Designing a nanobody against a KEOPS complex Pcc1-like subunit

The target is the KEOPS complex Pcc1-like subunit from unclassified Halobacteriales.

Target sequence: MMILHKTRGDQHATERTFRVRTAIRVPRNDGSELLADATRRVETTEGVDSAEVVELHGVDPGLSATTVRLEIRVDAKLEVAVLERRLADAPGVETVGNVERE

Starting nanobody, numbered sequentially: QVQLVESGGGLVQAGGSLRLSCAASRRSDLLFAMAWFRQAPGKEREFVAKINWASGRTTYGDSVKGRFTISRDNAEYLVYLQMDSLKPEDTAVYYCAAYVFVVDGGPVTKQTYWGQGTQVTVSS

In silico complex, binder last:
Amino acid sequence: MMILHKTRGDQHATERTFRVRTAIRVPRNDGSELLADATRRVETTEGVDSAEVVELHGVDPGLSATTVRLEIRVDAKLEVAVLERRLADAPGVETVGNVERE
Amino acid sequence: QVQLVESGGGLVQAGGSLRLSCAASRRSDLLFAMAWFRQAPGKEREFVAKINWASGRTTYGDSVKGRFTISRDNAEYLVYLQMDSLKPEDTAVYYCAAYVFVVDGGPVTKQTYWGQGTQVTVSS
Repeated sequence: MMILHKTRGDQHATERTFRVRTAIRVPRNDGSELLADATRRVETTEGVDSAEVVELHGVDPGLSATTVRLEIRVDAKLEVAVLERRLADAPGVETVGNVERE
Repeated sequence: QVQLVESGGGLVQAGGSLRLSCAASRRSDLLFAMAWFRQAPGKEREFVAKINWASGRTTYGDSVKGRFTISRDNAEYLVYLQMDSLKPEDTAVYYCAAYVFVVDGGPVTKQTYWGQGTQVTVSS
């Protein structure tokens, strides 16, 4: 028996909106671009069309980086499982949780 | 505390254009959106436009969609409102607003800061 799996959202061309809880490690600077840097790391993930911070749950300073705990709205033409895997692999993304389709 | 200064208001004929500016006089790395609101005499404050600071995503009130454009300059902490095809009913005081997360040792909260406003008058 052969099992075929679709792994690409562009096969369906269906834009979807997700709510994602994530912790993102942002290198330290003068602090002027913390949310922009975190958002960019999500937005530059392959298959993500846009990202927008919805909530800030915490800011944890460290020696070389600040970890921000966020809830982000993500628009993407992806299945939830693909989005979750790609976000988890993105540079600086420490955790990915509660990826829920809206 | 973020302080906001609006400029660019004035008197303009119907059908004309104006560009409003709003400058933040103190930086905040937890700014997540900026917006324009307006208030005409005897009316409640009305949402005009919003821009999410990191993404640049914009949202408009129904009465201005297609005529007004919000934009920003991230580096200079500036937001603009380009107002085209102005009508007498656009006459109002226009307020800039900034939305900021506040982290001060307690739970994270949200705070809105307001400018003092700039008058726009559209004559027929």

All structures and binding outcomes here are computational predictions, not experimental measurements.

What happens with R57S, in the nanobody's CDR2? The calculation is indifferent, and the starting design remains the parent sequence. Arg57 forms salt bridges with the target's Glu52 and Asp75 and a hydrogen bond to its Ser50, whereas serine only grazes Glu52. Those polar contacts appear dispensable in this setting.

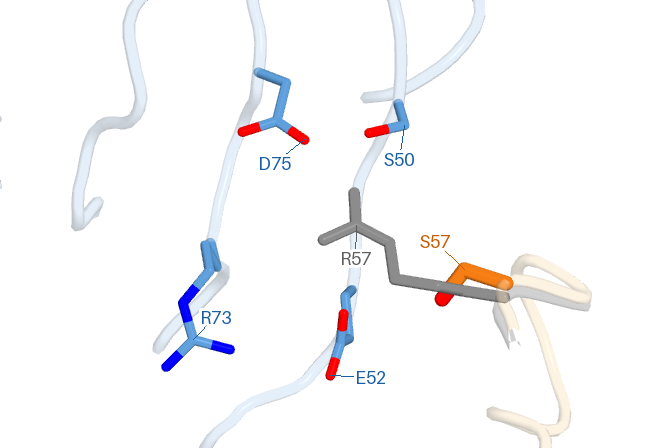
R57S beside target Ser50, Glu52 and Asp75, with the old side chain gray, the new one orange and target residues blue. The close-ups each come from a single predicted structure, whose polar contacts are dashed; some don't hold up in repeat predictions, and the text doesn't count them.

How does S55I/V108F, spanning CDR2 and CDR3, fare? This mutant is disfavored by the calculation. Binder Ser55 lies loosely near the target's Glu43, Ala51 and Glu52, and Val108 rests against its Leu56. With both enlarged, the model cannot place the nanobody reliably. Crowding is plausible, but neither substitution can be singled out.

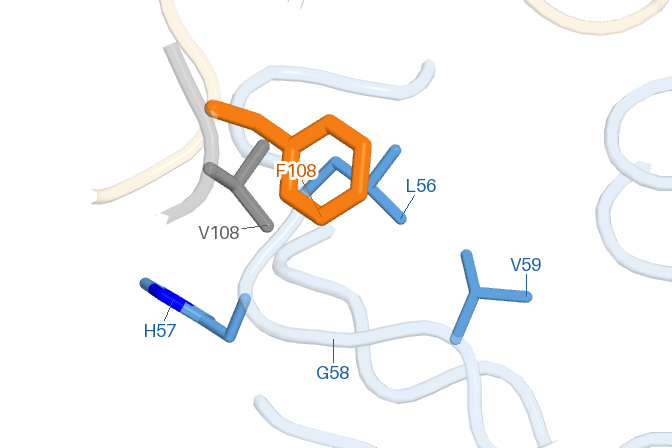
V108F near target Leu56, His57, Gly58 and Val59.

Does D29S, in CDR1, make a difference? The calculation sees essentially none, so the parent sequence stays. Asp29 skims the target from Ser32 to Leu35, while serine sits against Ser32 and hydrogen-bonds to the backbone of Gly31. A new hydrogen bond need not bring a predicted gain, perhaps because water can satisfy the same groups.

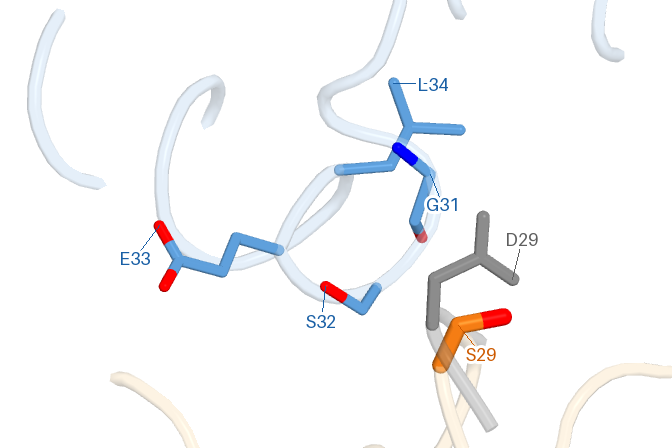
D29S near target Gly31, Ser32, Glu33 and Leu34.

What about R27L in CDR1 with V108T in CDR3? The calculation disfavors the pair. Binder Arg27 has no lasting contact to lose, while Val108 meets the target's Leu56, and the mutant finds no dependable binding position. Threonine may bring an unwelcome hydroxyl to a nonpolar contact, though R27L could also be responsible.

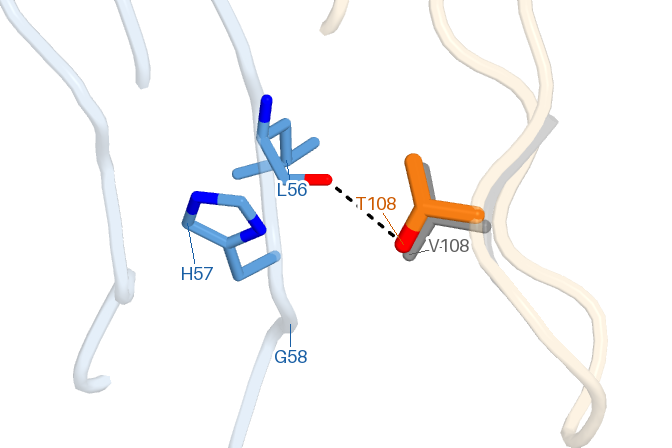
V108T near target Leu56, His57 and Gly58.

Suppose CDR1 and CDR2 each take an aromatic ring, as in L31F/R57Y? The result is a tie, and the parent sequence is kept. Binder Phe31 brushes the target's Leu35 just as leucine does, and Tyr57 holds none of arginine's contacts. Again, this parent seems able to spare Arg57.

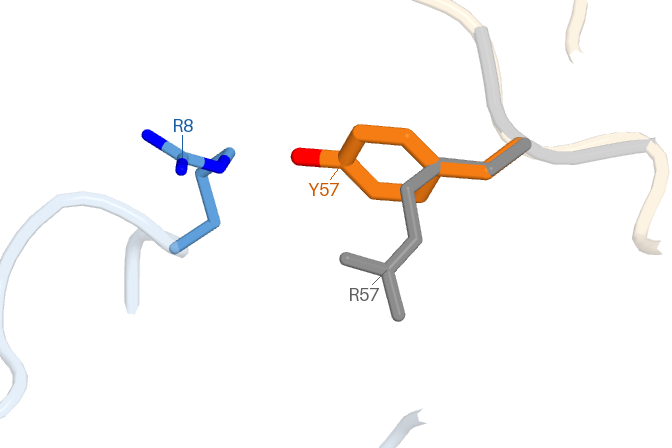
R57Y near target Arg8, with the old binder laid onto the new pose.

What follows from L31V in CDR1 together with F101S in CDR3? The mutant is strongly disfavored by the calculation. Binder Leu31 is marginal, but Phe101 nestles among the target's Leu35, Val53, Glu55 and Leu56, a largely nonpolar patch that serine could hardly cover. No reliable complex emerges. Suspicion falls on F101S, although this pair does not isolate it.

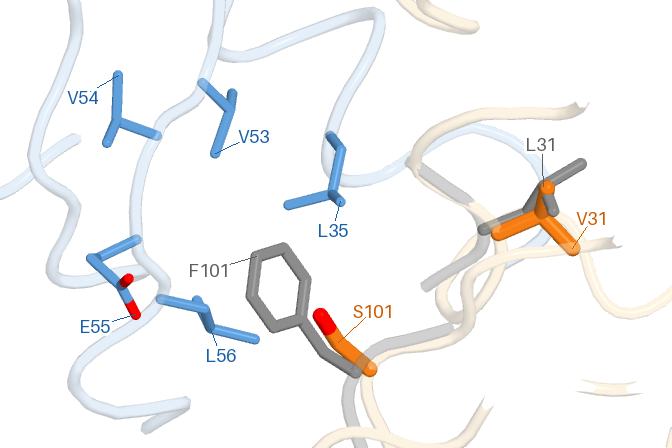
L31V/F101S laid onto the parent's pose, near target Leu35, Val53, Glu55 and Leu56.

And if the same two loops carry D29Y/F101P? The calculation comes down heavily against it, leaving the binding position unresolved. Binder Asp29 has only glancing contacts, whereas proline at 101 removes the ring from the target's nonpolar patch and constrains the CDR3 backbone. That is the likelier cause, with D29Y a possible contributor.

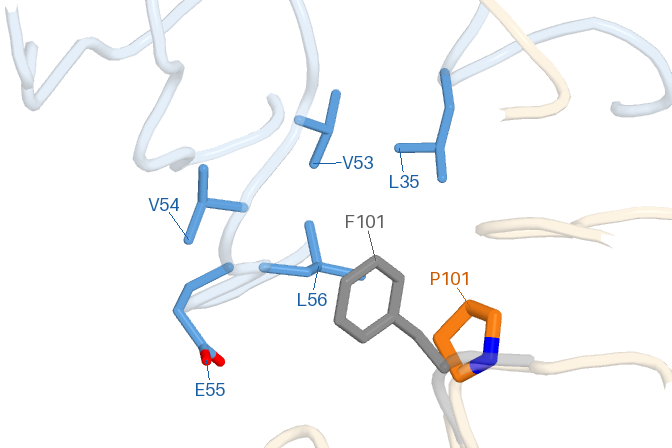
F101P laid onto the parent's pose, near target Leu35, Val53, Glu55 and Leu56.

How does the model judge S55R in CDR2 with K110L in CDR3? It is neither favored nor disfavored, and is not adopted. Binder Arg55 reaches the target's Thr39 and forms a salt bridge with Glu43, while Leu110 gives up lysine's bridge to Glu55. Elsewhere, binder Phe32 gains target Val53, Ala54 leaves Thr39, and Arg57 loses its bonds to Ser50 and Asp75. Gains and losses may simply cancel.

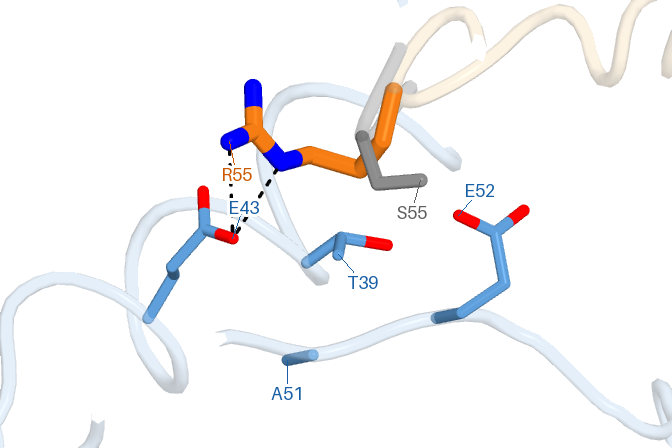
S55R near target Thr39, Glu43, Ala51 and Glu52.

What does F101L do on its own? It is strongly disfavored by the calculation. Phenylalanine spans the target's Leu35, Val53, Glu55 and Leu56, and with leucine the model no longer settles on a complex. This single substitution suggests that being hydrophobic is not enough, and that the patch needs the ring's broad, flat surface.

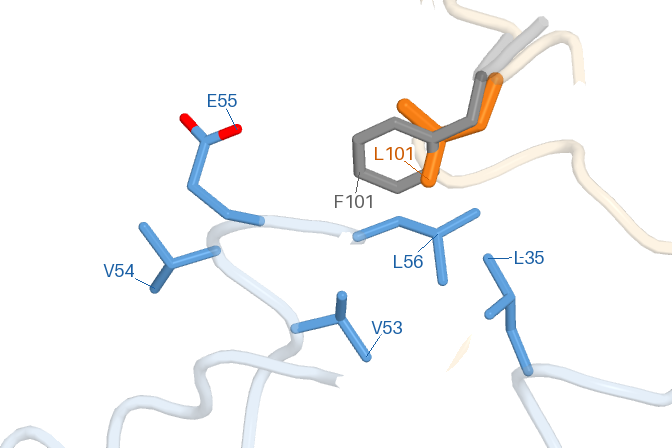
F101L laid onto the parent's pose, near target Leu35, Val53, Glu55 and Leu56.

Where does D29G/N52R, in CDR1 and CDR2, leave us? The calculation puts it level with the parent sequence, which stays. Binder Gly29 drops aspartate's faint contacts, and Arg52 replaces asparagine's hydrogen bond to the target's Glu52 with a salt bridge. Pairing charges may earn little here, since both must shed water to meet.

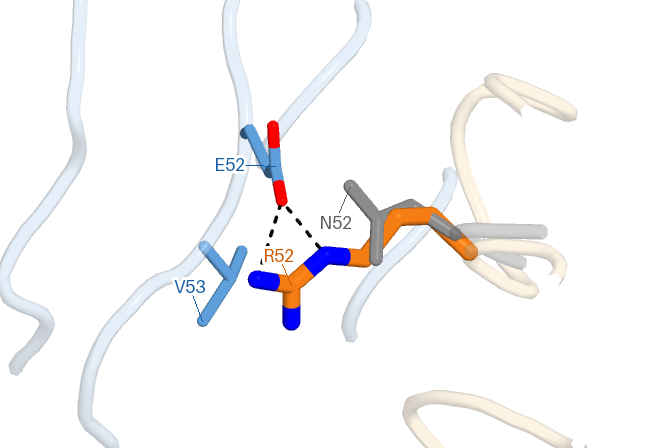
N52R beside target Glu52 and Val53.

What comes of F32M in CDR1 with A54P in CDR2? The pair is favored by the calculation and becomes the parent sequence. Binder residue 32 trades a light touch on the target's Leu35 for one on Val54. Pro54 lies against Leu35, where alanine met Ala36 and Thr39, and binder Arg57 loses its bonds to target Ser50 and Asp75. Proline may stiffen the loop while offering a nonpolar face, but the credit belongs to the pair.

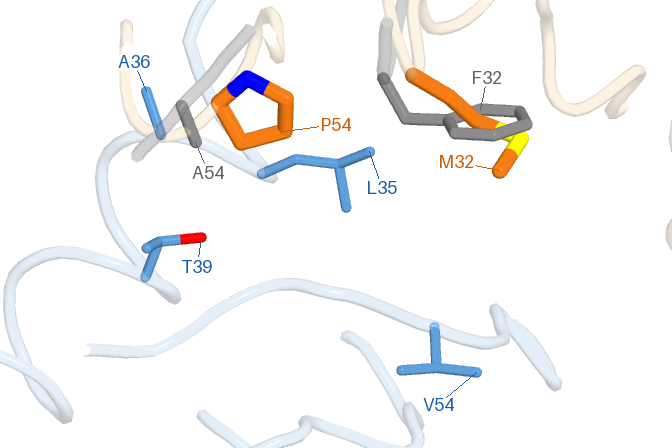
F32M/A54P near target Leu35, Ala36, Thr39 and Val54.

How does this parent respond to L31F/N52Y, in the same loops? The calculation favors the mutant, and both substitutions are carried forward. Binder Phe31 still only brushes the target's Leu35. Tyr52 gives up asparagine's hydrogen bond but lies against target Glu52, as binder Arg57 now does too. The larger surface of tyrosine may be what helps, though its effect is not separated from that of L31F.

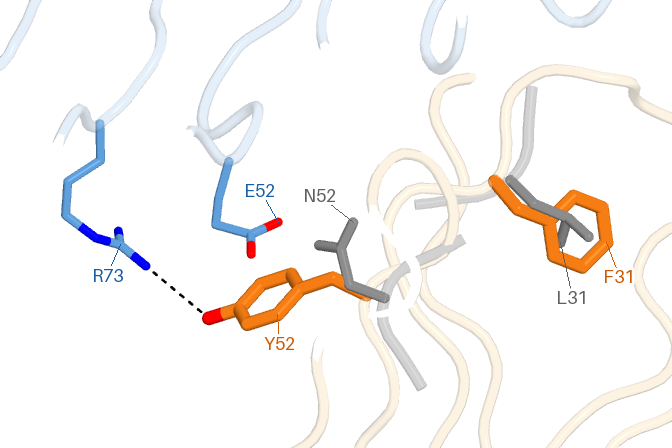
L31F/N52Y, with target Glu52 and Arg73 drawn.

What if CDR1 and CDR2 then receive F31P/W53Y? This mutant is sharply disfavored. Binder residue 31 keeps its slight contact with the target's Leu35, and Tyr53 grazes Ala36, where tryptophan had no regular partner. Binder Pro54 gains target Val53, while Arg57 lies less closely on Glu52. Such small changes do not explain so large a drop, which may reflect altered loop shapes.

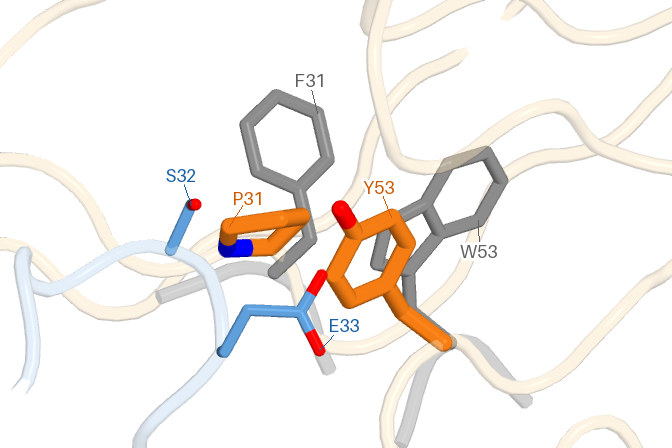
F31P/W53Y, with target Ser32 and Glu33 drawn.

What is the effect of P54L/R57Y, both in CDR2? The calculation disfavors it by a wide margin and yields no trustworthy placement. The binder loses proline's fit against the target's Leu35, along with arginine's salt bridges, which now run to Glu43 and Glu52. Either loss could matter, even though Tyr57 was tolerated in the earlier setting.

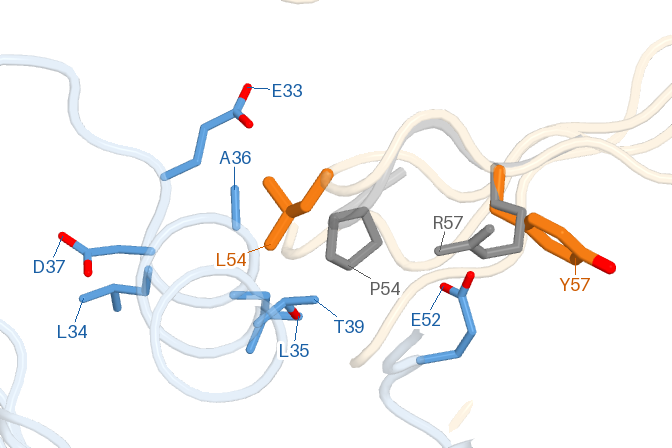
P54L/R57Y laid onto the parent's pose, near target Leu35, Ala36, Thr39 and Glu52.

And R57I alone? It is strongly disfavored by the calculation. Isoleucine keeps contact with the target's Ser50 but cannot pair with Glu43 or Glu52, and binder Ser55 loses a hydrogen bond to Glu52. Since serine and tyrosine were tolerated in the starting design, either the remodelled CDR2 has come to depend on arginine, or a branched, nonpolar side chain is especially ill suited here.

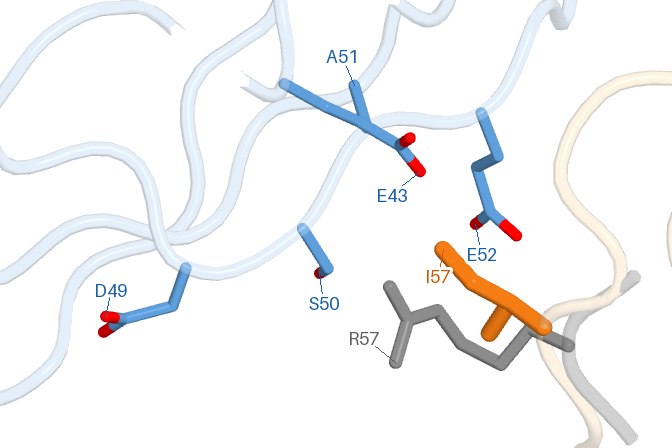
R57I near target Glu43, Ser50, Ala51 and Glu52.

How is V103D, in CDR3, received? The calculation disfavors it. Valine sits against the target's Val59, while aspartate hardly reaches it. A carboxylate is probably a poor partner for that nonpolar side chain, particularly on a target rich in acidic residues.

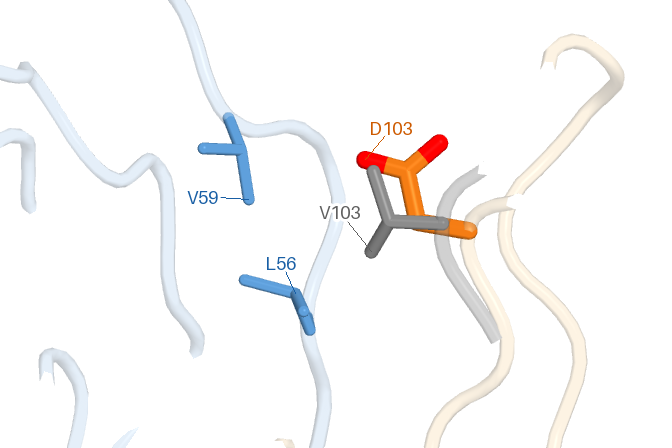
V103D near target Leu56 and Val59.

What happens with Y99N, also in CDR3? It is favored by the calculation and joins the parent sequence. Neither tyrosine nor asparagine keeps hold of the target, yet the nanobody shifts position. Binder Lys50 gains a salt bridge to target Glu52, and Tyr52 now rests on and hydrogen-bonds to Thr39, while Ser55 loses its bond to Glu52. The effect looks indirect, perhaps because a smaller side chain lets the loops settle differently.

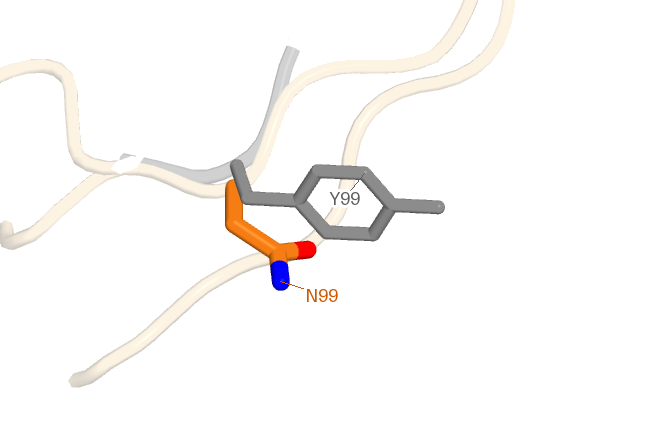
Y99N, with no target residue close enough to be drawn.

What if Y52N/P54A restores two original CDR2 residues? The calculation strongly disfavors the reversal. Binder Tyr52 contacts the target's Thr39 and Glu52 and hydrogen-bonds to Thr39 and the Val53 backbone, whereas asparagine engages only Glu52. Ala54 still meets target Leu35 and Ala36, but binder Arg57 loses its bridge to Glu52 and its bond to the Ala51 backbone. Tyrosine's reach seems important, though proline's rigidity may count too.

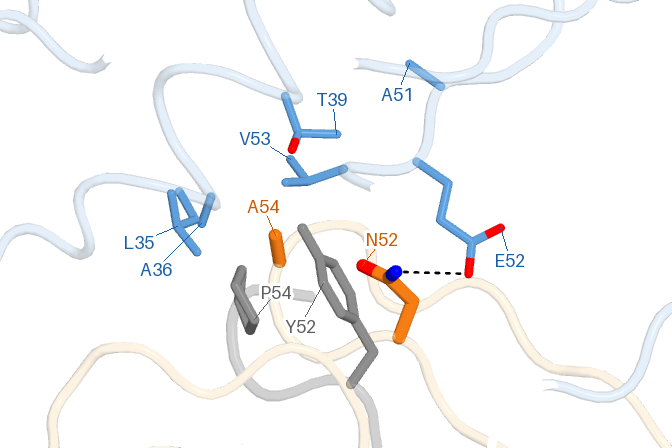
Y52N/P54A near target Leu35, Ala36, Thr39, Glu52 and Val53.

How does F101M/V108I, both in CDR3, compare? It is heavily disfavored. Binder Met101 retains the target's Glu55 and Leu56 but loses Leu35 and Val53, while Ile108 keeps Leu56 and adds Gly58. Binder Met32 picks up target Val53, and Pro54 leaves Ala36. Given the F101L result, the missing ring is the likelier cause.

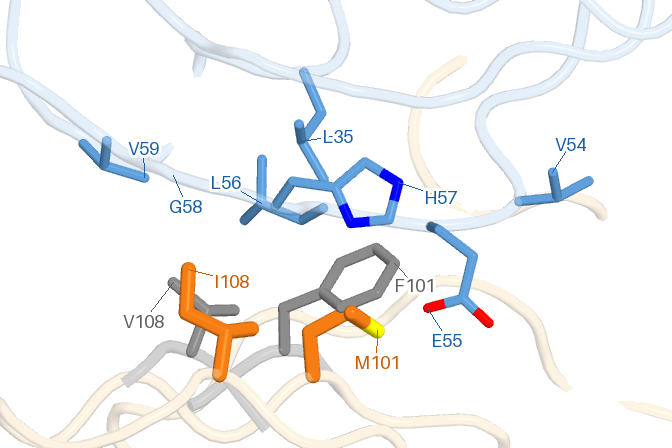
F101M/V108I near target Leu35, Glu55, Leu56 and Gly58.

The best design overall carries L31F/F32M/N52Y/A54P/Y99N. The calculation favors it greatly over the start and models its interface with confidence.

Final sequence: QVQLVESGGGLVQAGGSLRLSCAASRRSDLFMAMAWFRQAPGKEREFVAKIYWPSGRTTYGDSVKGRFTISRDNAEYLVYLQMDSLKPEDTAVYYCAANVFVVDGGPVTKQTYWGQGTQVTVSS

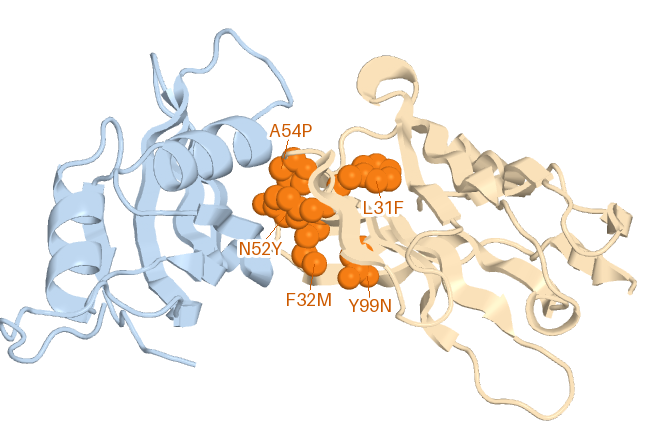
The final complex, with the target pale blue, the nanobody pale orange and the side chains that differ from the start as orange spheres.

What, then, does this target want? The predictions favor nonpolar cover where its helix, around Leu35, meets its strand, around Val53 and Leu56. Binder Phe101 spans that patch, and every mutant lacking the ring is strongly disfavored. Around it, binder Leu30 and Pro54 meet target Leu35, Met32 meets Val54, and the compact Val103 and Val108 meet Val59 and Leu56.

In CDR2, the predictions favor tyrosine at 52, reaching from target Thr39 to the strand backbone, together with proline at 54. The binder's positive side chains answer the target's acids: Lys50 pairs with Glu52, Arg57 with Glu43 and Glu52, and Lys110 with Glu55, although mutants that introduce a salt bridge directly show no net gain. Just outside the interface, asparagine is preferred to tyrosine at 99.

The predictions argue against replacing Phe101, putting an acid at 103, or placing isoleucine at 57 in the remodelled CDR2. They also counsel caution with changes at 108 and with F31P/W53Y, where the evidence comes only from paired substitutions.